# Designing a minibinder against YncA

The target is the L-amino acid N-acyltransferase YncA from Paenibacillus.

Target sequence: MIRRAEATDAEAIAQVHVASWQSTYRGIVPDIYLDNMSVERRVEYWGSILSKPLYEHELIVLEQQGQVVGFANGGPNRERKYRYDAEIYALYLLQRVQGQGYGKAMVHQLIESFSREGYRSMLVWALKDNPAVQFYERLGAKPIEQKEIMIGGIALMECALGWGDLTAAL

Starting binder: MVRFLIDFGGNNAFNEFDAAEMVYIIGKKMSDEELEEAYRELRRRLEEEEAKGENYVEIENAKAMLAIIEEILEERRARR

Predicted complex (target, then binder):
Amino acid sequence: MIRRAEATDAEAIAQVHVASWQSTYRGIVPDIYLDNMSVERRVEYWGSILSKPLYEHELIVLEQQGQVVGFANGGPNRERKYRYDAEIYALYLLQRVQGQGYGKAMVHQLIESFSREGYRSMLVWALKDNPAVQFYERLGAKPIEQKEIMIGGIALMECALGWGDLTAAL
Amino acid sequence: MVRFLIDFGGNNAFNEFDAAEMVYIIGKKMSDEELEEAYRELRRRLEEEEAKGENYVEIENAKAMLAIIEEILEERRARR
């Protein structure tokens, strides 16, 4: 079941966030960071997000058998030089629920919410080596830009992908 | 360690919370001299980006990192 997050979901979201980072970024982000990520600090972060007015953010969860197993977060585009109104800030699913159409359903829910709020377009940033790039492309996102970045002295690429017309993406 | 923190602050795939947590985890293992070097370089980058007014994510990441570095150094001075 996909539903809006509530303040009491902050701990569950934080746990999914940490677990998903550790599975997604192993071998990309240094182990010292991944192995020492704090669920408690992320509870504070997500609790802060949940206190914001609805028109400034969307935060949804995927719940199975009373357990939060995924979440997605989005809102206004952070980078004004790109001509996109909204942005997916985060989309994470526990590995065991991937590949079953839930990610698509969550993106569609964000698109529907953004469309109701007057957003016409959205983008997402992902590291090029993240499998999520192919997932977004399959959902109709088009490449916008690639940037070289440095993480731990290693050059990586990050990609922006976008939906130029949210009404066509539904 | 200094280069890692500086590089991390300059990307869009992560946000200001990720930047602050990176400093919290890794910066606590750095020497005062390493932290002071990172502070000076991040401050320089922040001033450059604020003058341009274009890289809001990098600006917010740098601000979050600087705040945590200041906290670590202040705590170390208080313990002496």

All structures and binding changes here are computed by a model that judges predicted interfaces, and none is measured.

## F14H

What happens when histidine replaces F14 in the binder's loop after helix 1?

Prediction: The mutant ranks worse than the starting design. F14 rests against target W21 and Y25, whereas histidine reaches only W21 and the binder shifts. This aromatic patch probably prefers a larger, less polar ring.

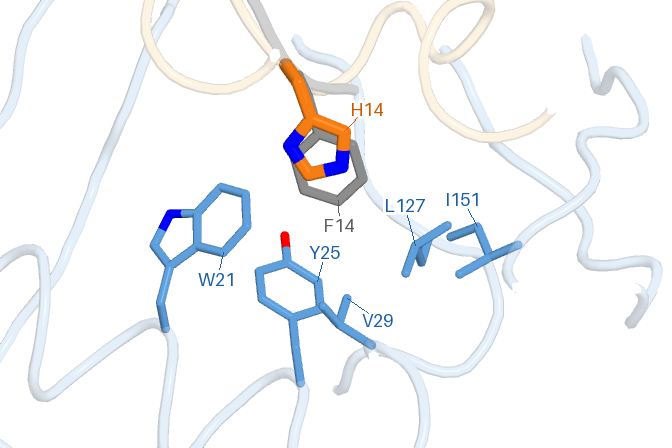
F14H beside target W21 and Y25, with the old side chain gray, the new one orange and target residues blue. Throughout, dashed lines are the polar contacts of just the one model drawn; the text counts only contacts that most of the models share.

## D7E

Does lengthening an acid in helix 1 with D7E matter?

Prediction: The ranking is essentially unchanged, so the starting design remains the current lead. Either acid leans on target M150. Binder F8 picks up target W21, with no net benefit.

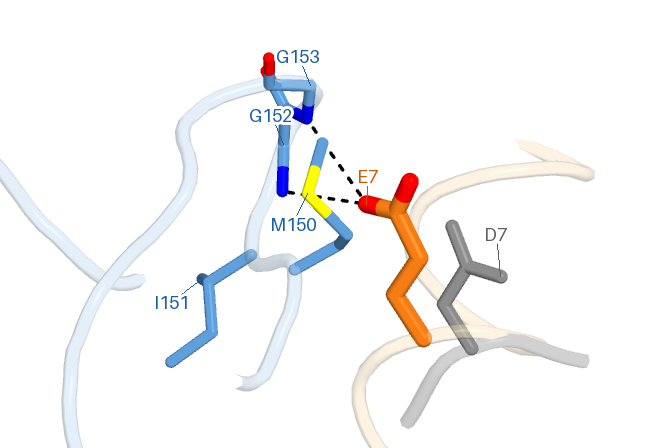
D7E near target M150 and I151.

## F8N

How does the neighbouring helix 1 mutation, F8N, fare?

Prediction: The modelled interaction gets weaker. F8 only grazes target M150, yet with asparagine the binder moves and its Y56 leaves target R80. The ring may support the binder's own shape.

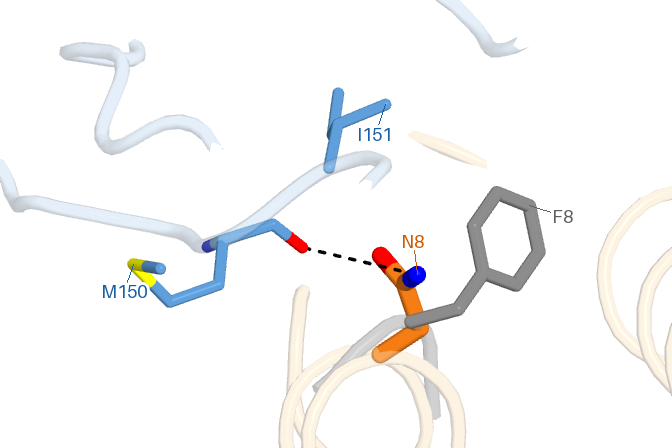
F8N near target M150 and I151.

## F4A/F17D

What follows from F4A in helix 1 together with F17D in helix 2?

Prediction: This is a predicted loss. Alanine trades F4's contacts with target P30, I151 and G152 for M150. Aspartate forms a salt bridge with target R41 but gives up R42. The binder shifts, and either missing ring could be responsible.

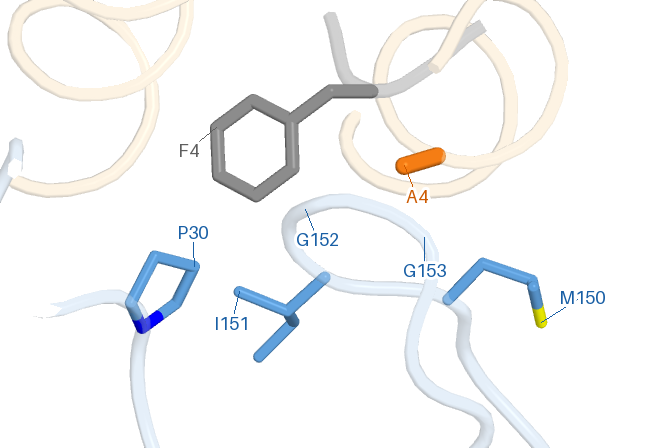
F4A near target P30, M150 and I151.

## E21K/Y56H

What if E21K in helix 2 accompanies Y56H in helix 4?

Prediction: The mutant ranks far worse, with no reliable placement on the target. Binder E21 hydrogen-bonds to target Y33 and the S38 backbone and pairs with R42, while Y56 lies against target R80. Lysine plausibly repels R42, though Y56H may contribute.

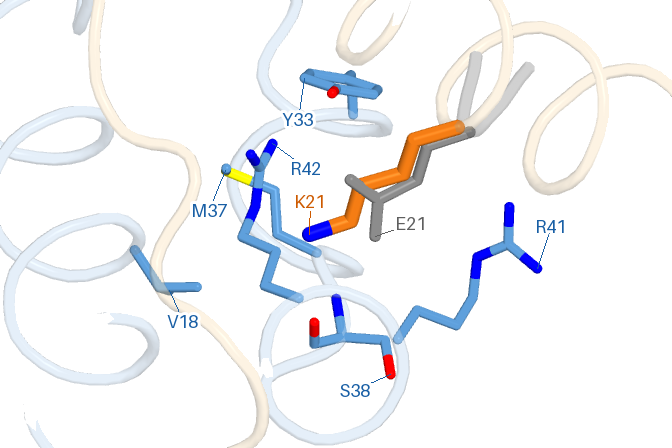
E21K overlaid on the earlier design's pose, near target Y33, S38 and R42.

## F17W/A20W

How does helix 2 respond to a pair of tryptophans, F17W/A20W?

Prediction: Modelled binding weakens. W17 keeps target R41 and Y45 but misses R42, and W20 makes no lasting contact where alanine brushed R41. Binder E21 also loses its hydrogen bond to target Y33. The added bulk buys no extra grip.

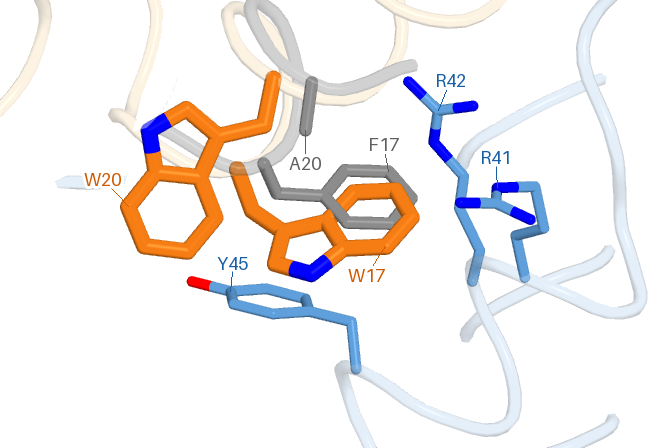
F17W/A20W beside target R41, R42 and Y45.

## F14L/E21L

What do leucines at loop position 14 and helix 2 position 21 do?

Prediction: The predicted loss is large, and the model cannot dock the mutant confidently. Leucine offers neither F14's ring for target W21 and Y25 nor E21's charge for target R42. Their separate costs are unknown.

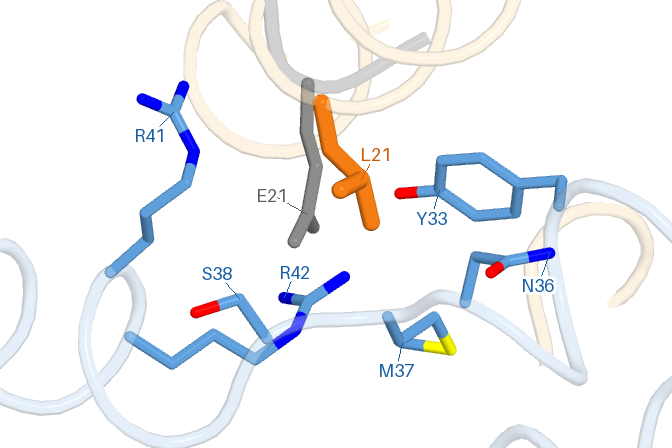
E21L overlaid on the earlier design's pose, near target Y33 and R42.

## E21D

What comes of shortening the same helix 2 acid with E21D?

Prediction: The modelled interaction gets stronger, and this mutant becomes the current lead. Aspartate drops the hydrogen bond to the target's S38 backbone, keeps Y33, and forms salt bridges with both R41 and R42. The shorter acid seems better placed to share its charge between the arginines.

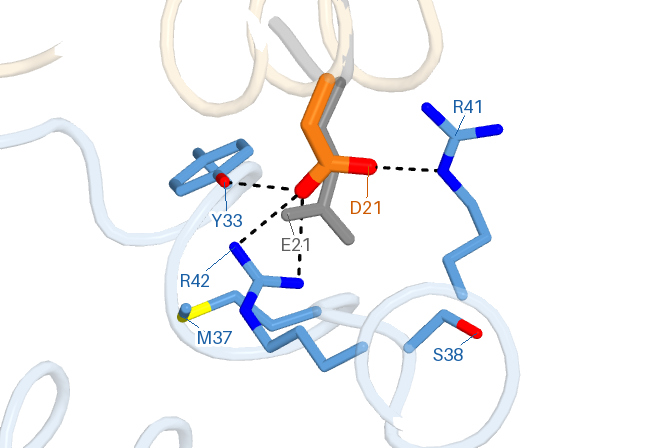
D21 and the original glutamate beside target Y33, R41 and R42.

## N15Q/I25M

How do N15Q in the loop and I25M in helix 2 fare together?

Prediction: They rank far below the current lead, with no dependable binding arrangement. N15 hydrogen-bonds to target Y45, and I25 nestles against target Y33 and N36. Both replacements are longer and more flexible, so either could spoil a close fit.

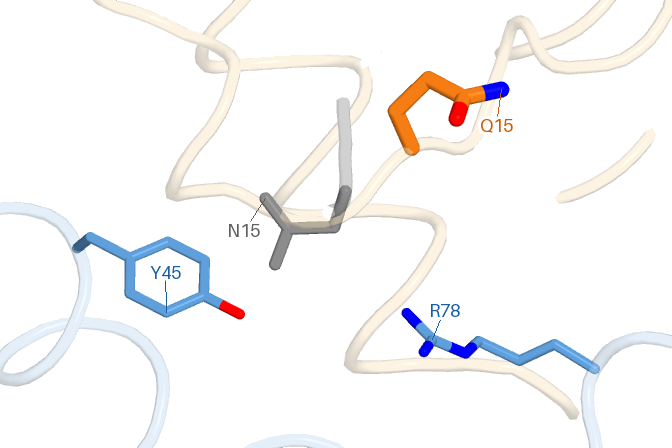
N15Q near target Y45 and R78.

## N11I/Y56L

What is the effect of N11I in the loop with Y56L in helix 4?

Prediction: The pair gives a predicted gain and joins E21D in the current lead. Isoleucine extends asparagine's contact with target I149 to I151, a plausible hydrophobic match. Leucine preserves tyrosine's packing on target R80 and backbone hydrogen bond to E79, while binder F4 loses target G152. Neither mutation is tested alone, so the credit stays shared.

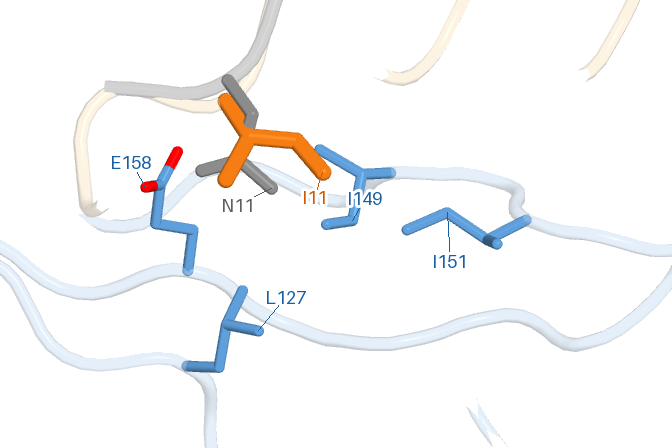
N11I beside target I149 and I151.

## F4Q/E58Y

Where does F4Q in helix 1, combined with E58Y in helix 4, rank?

Prediction: It ranks worse than the current lead. Glutamine touches target G152 instead of the nonpolar P30 and I151 that F4 covers. Y58 finds no stable partner where glutamate skimmed target E79. Lost hydrophobic packing is a likely contributor.

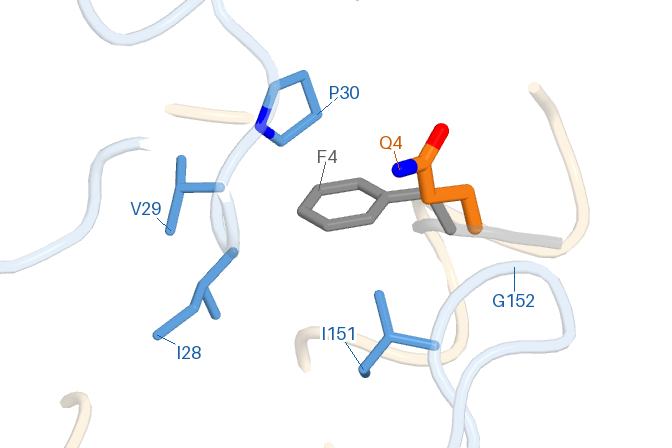
F4Q near target P30, I151 and G152.

## M1L/E16P

Do M1L at the binder's tip and E16P in helix 2 make a difference?

Prediction: The modelled interaction weakens. Neither position holds the target before or after, but binder N15 loses its hydrogen bond to target Y45. Proline may constrain the backbone beside it.

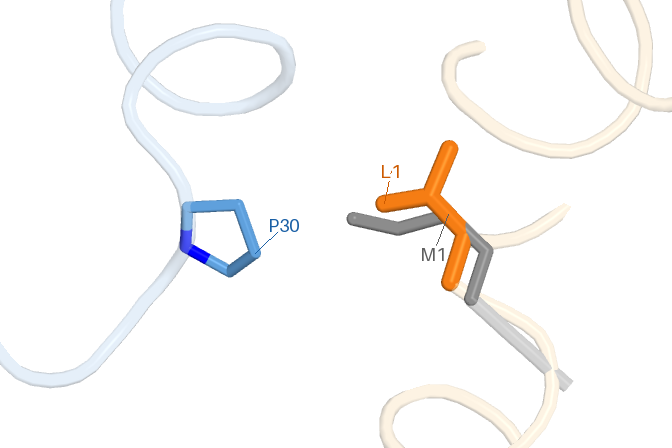
M1L with target P30.

## F17A

What does F17A alone do in helix 2?

Prediction: It brings a predicted loss. Alanine retains target Y45 but leaves R41 and R42. Despite new contacts nearby, hydrogen bonds from binder F14, N15 and D21 to target R78, Y45 and Y33, respectively, disappear. The ring apparently helps position its neighbours.

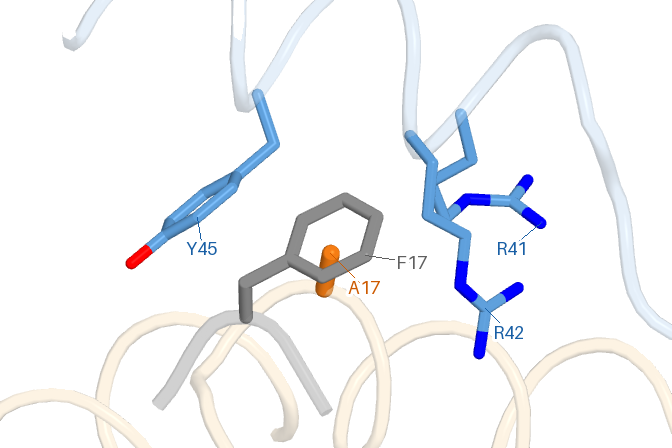
F17A beside target R41, R42 and Y45.

## M1I/M22L

What about M1I at the tip with M22L in helix 2?

Prediction: This mutant ranks worse. Position 1 still has no steady partner, and leucine meets target Y33 just as methionine does. Binder I26 even gains target I32, so the contacts leave the loss unexplained.

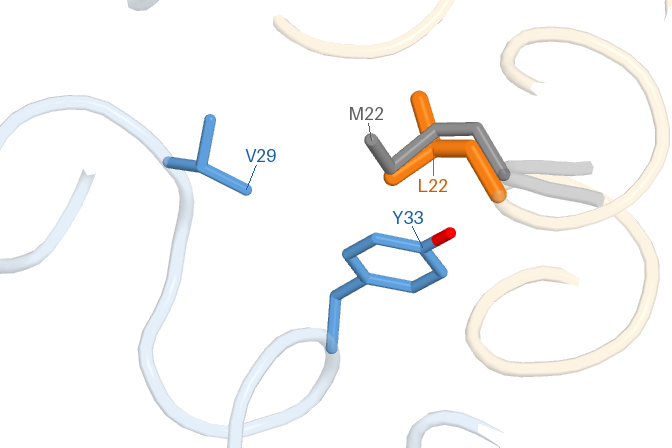
M22L near target V29 and Y33.

## N55Y/L56E

What happens with N55Y/L56E, where a loop enters helix 4?

Prediction: Modelled binding gets weaker. Tyrosine exchanges asparagine's hydrogen bond to target K81 for one to E145 and spreads over E79, K81, W125 and K147. Glutamate keeps leucine's contacts and adds a salt bridge to target R80, but sits near the negative E79. That repulsion may offset the additions, though neither mutation is isolated.

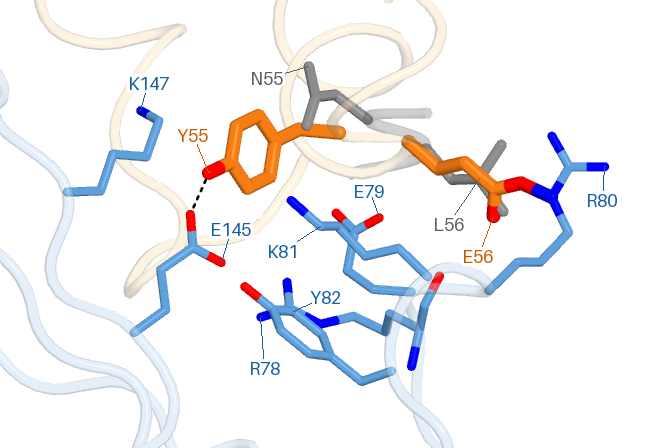
N55Y/L56E near target E79, R80, K81 and E145.

## F17E

How does glutamate fare at position 17 in helix 2?

Prediction: F17E gives a large predicted loss. It forms a salt bridge with target R41 and keeps Y45, but loses R42 and the same neighbouring hydrogen bonds as F17A. Packing across this patch appears to matter more than matching its charge.

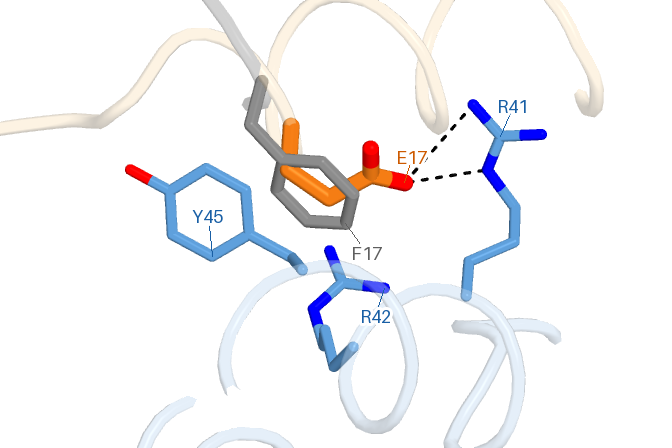
F17E beside target R41, R42 and Y45.

## F14L/D18H

What results from F14L in the loop plus D18H in helix 2?

Prediction: The mutant ranks far worse, and its placement is uncertain. F14 and D18 both lie against target W21, so changing them together may disrupt that shared surface. Neither can be blamed alone.

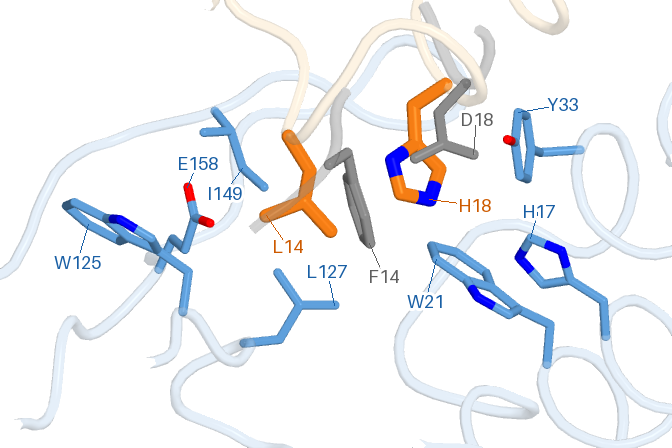
F14L/D18H near target H17, W21 and Y33.

## F14M/V57L

What if F14M in the loop is paired with V57L in helix 4?

Prediction: The modelled interaction becomes much weaker. Methionine still reaches target W21 and Y25 but lacks F14's backbone hydrogen bond to R78. Leucine keeps target R78 while losing valine's packing and backbone hydrogen bond with E79. These side chains may hold the backbone less favorably against that target loop.

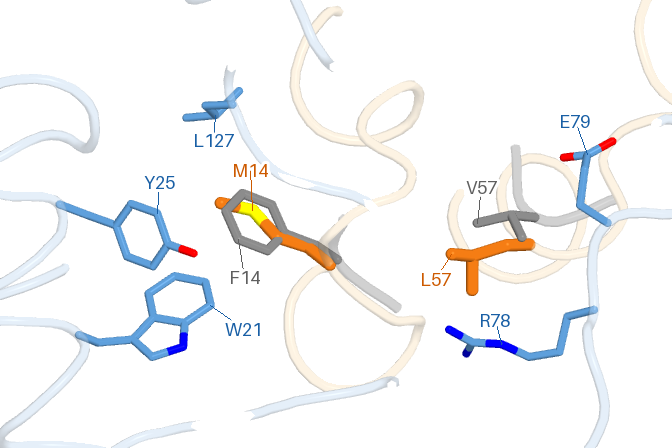
F14M/V57L near target W21, Y25, R78 and E79.

## What YncA wants from a binder

The best design carries N11I/E21D/Y56L. It ranks far better than the start, and its predicted interface is confident.

Final binder: MVRFLIDFGGINAFNEFDAADMVYIIGKKMSDEELEEAYRELRRRLEEEEAKGENLVEIENAKAMLAIIEEILEERRARR

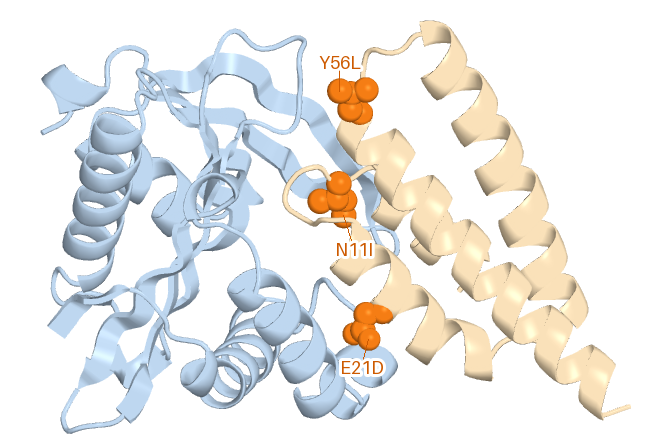
The final complex, with the target pale blue, the binder pale orange and the changed side chains as orange spheres.

The predictions favor phenylalanine at binder position 14, against target W21 and Y25, and at 17, across target R41, R42 and Y45. Every mutant replacing either ranks worse. They also favor a short acid at 21, reaching target Y33, R41 and R42.

With less certainty, since these positions change only in pairs, they favor nonpolar F4 and I11 by target P30, I149 and I151, N15 for target Y45, and I25 against target Y33 and N36. L56 and V57 suit the target's R78–R80 loop. The binder's backbone at 12–14 also hydrogen-bonds to target R78 and E158, an arrangement worth preserving.

The predictions argue against trading the key rings for polar or charged side chains, even to gain a salt bridge, and against replacing the lightly contacting F8 with asparagine. On the weaker evidence of paired mutations, avoid lysine at 21, proline at 16 and an acid beside target E79.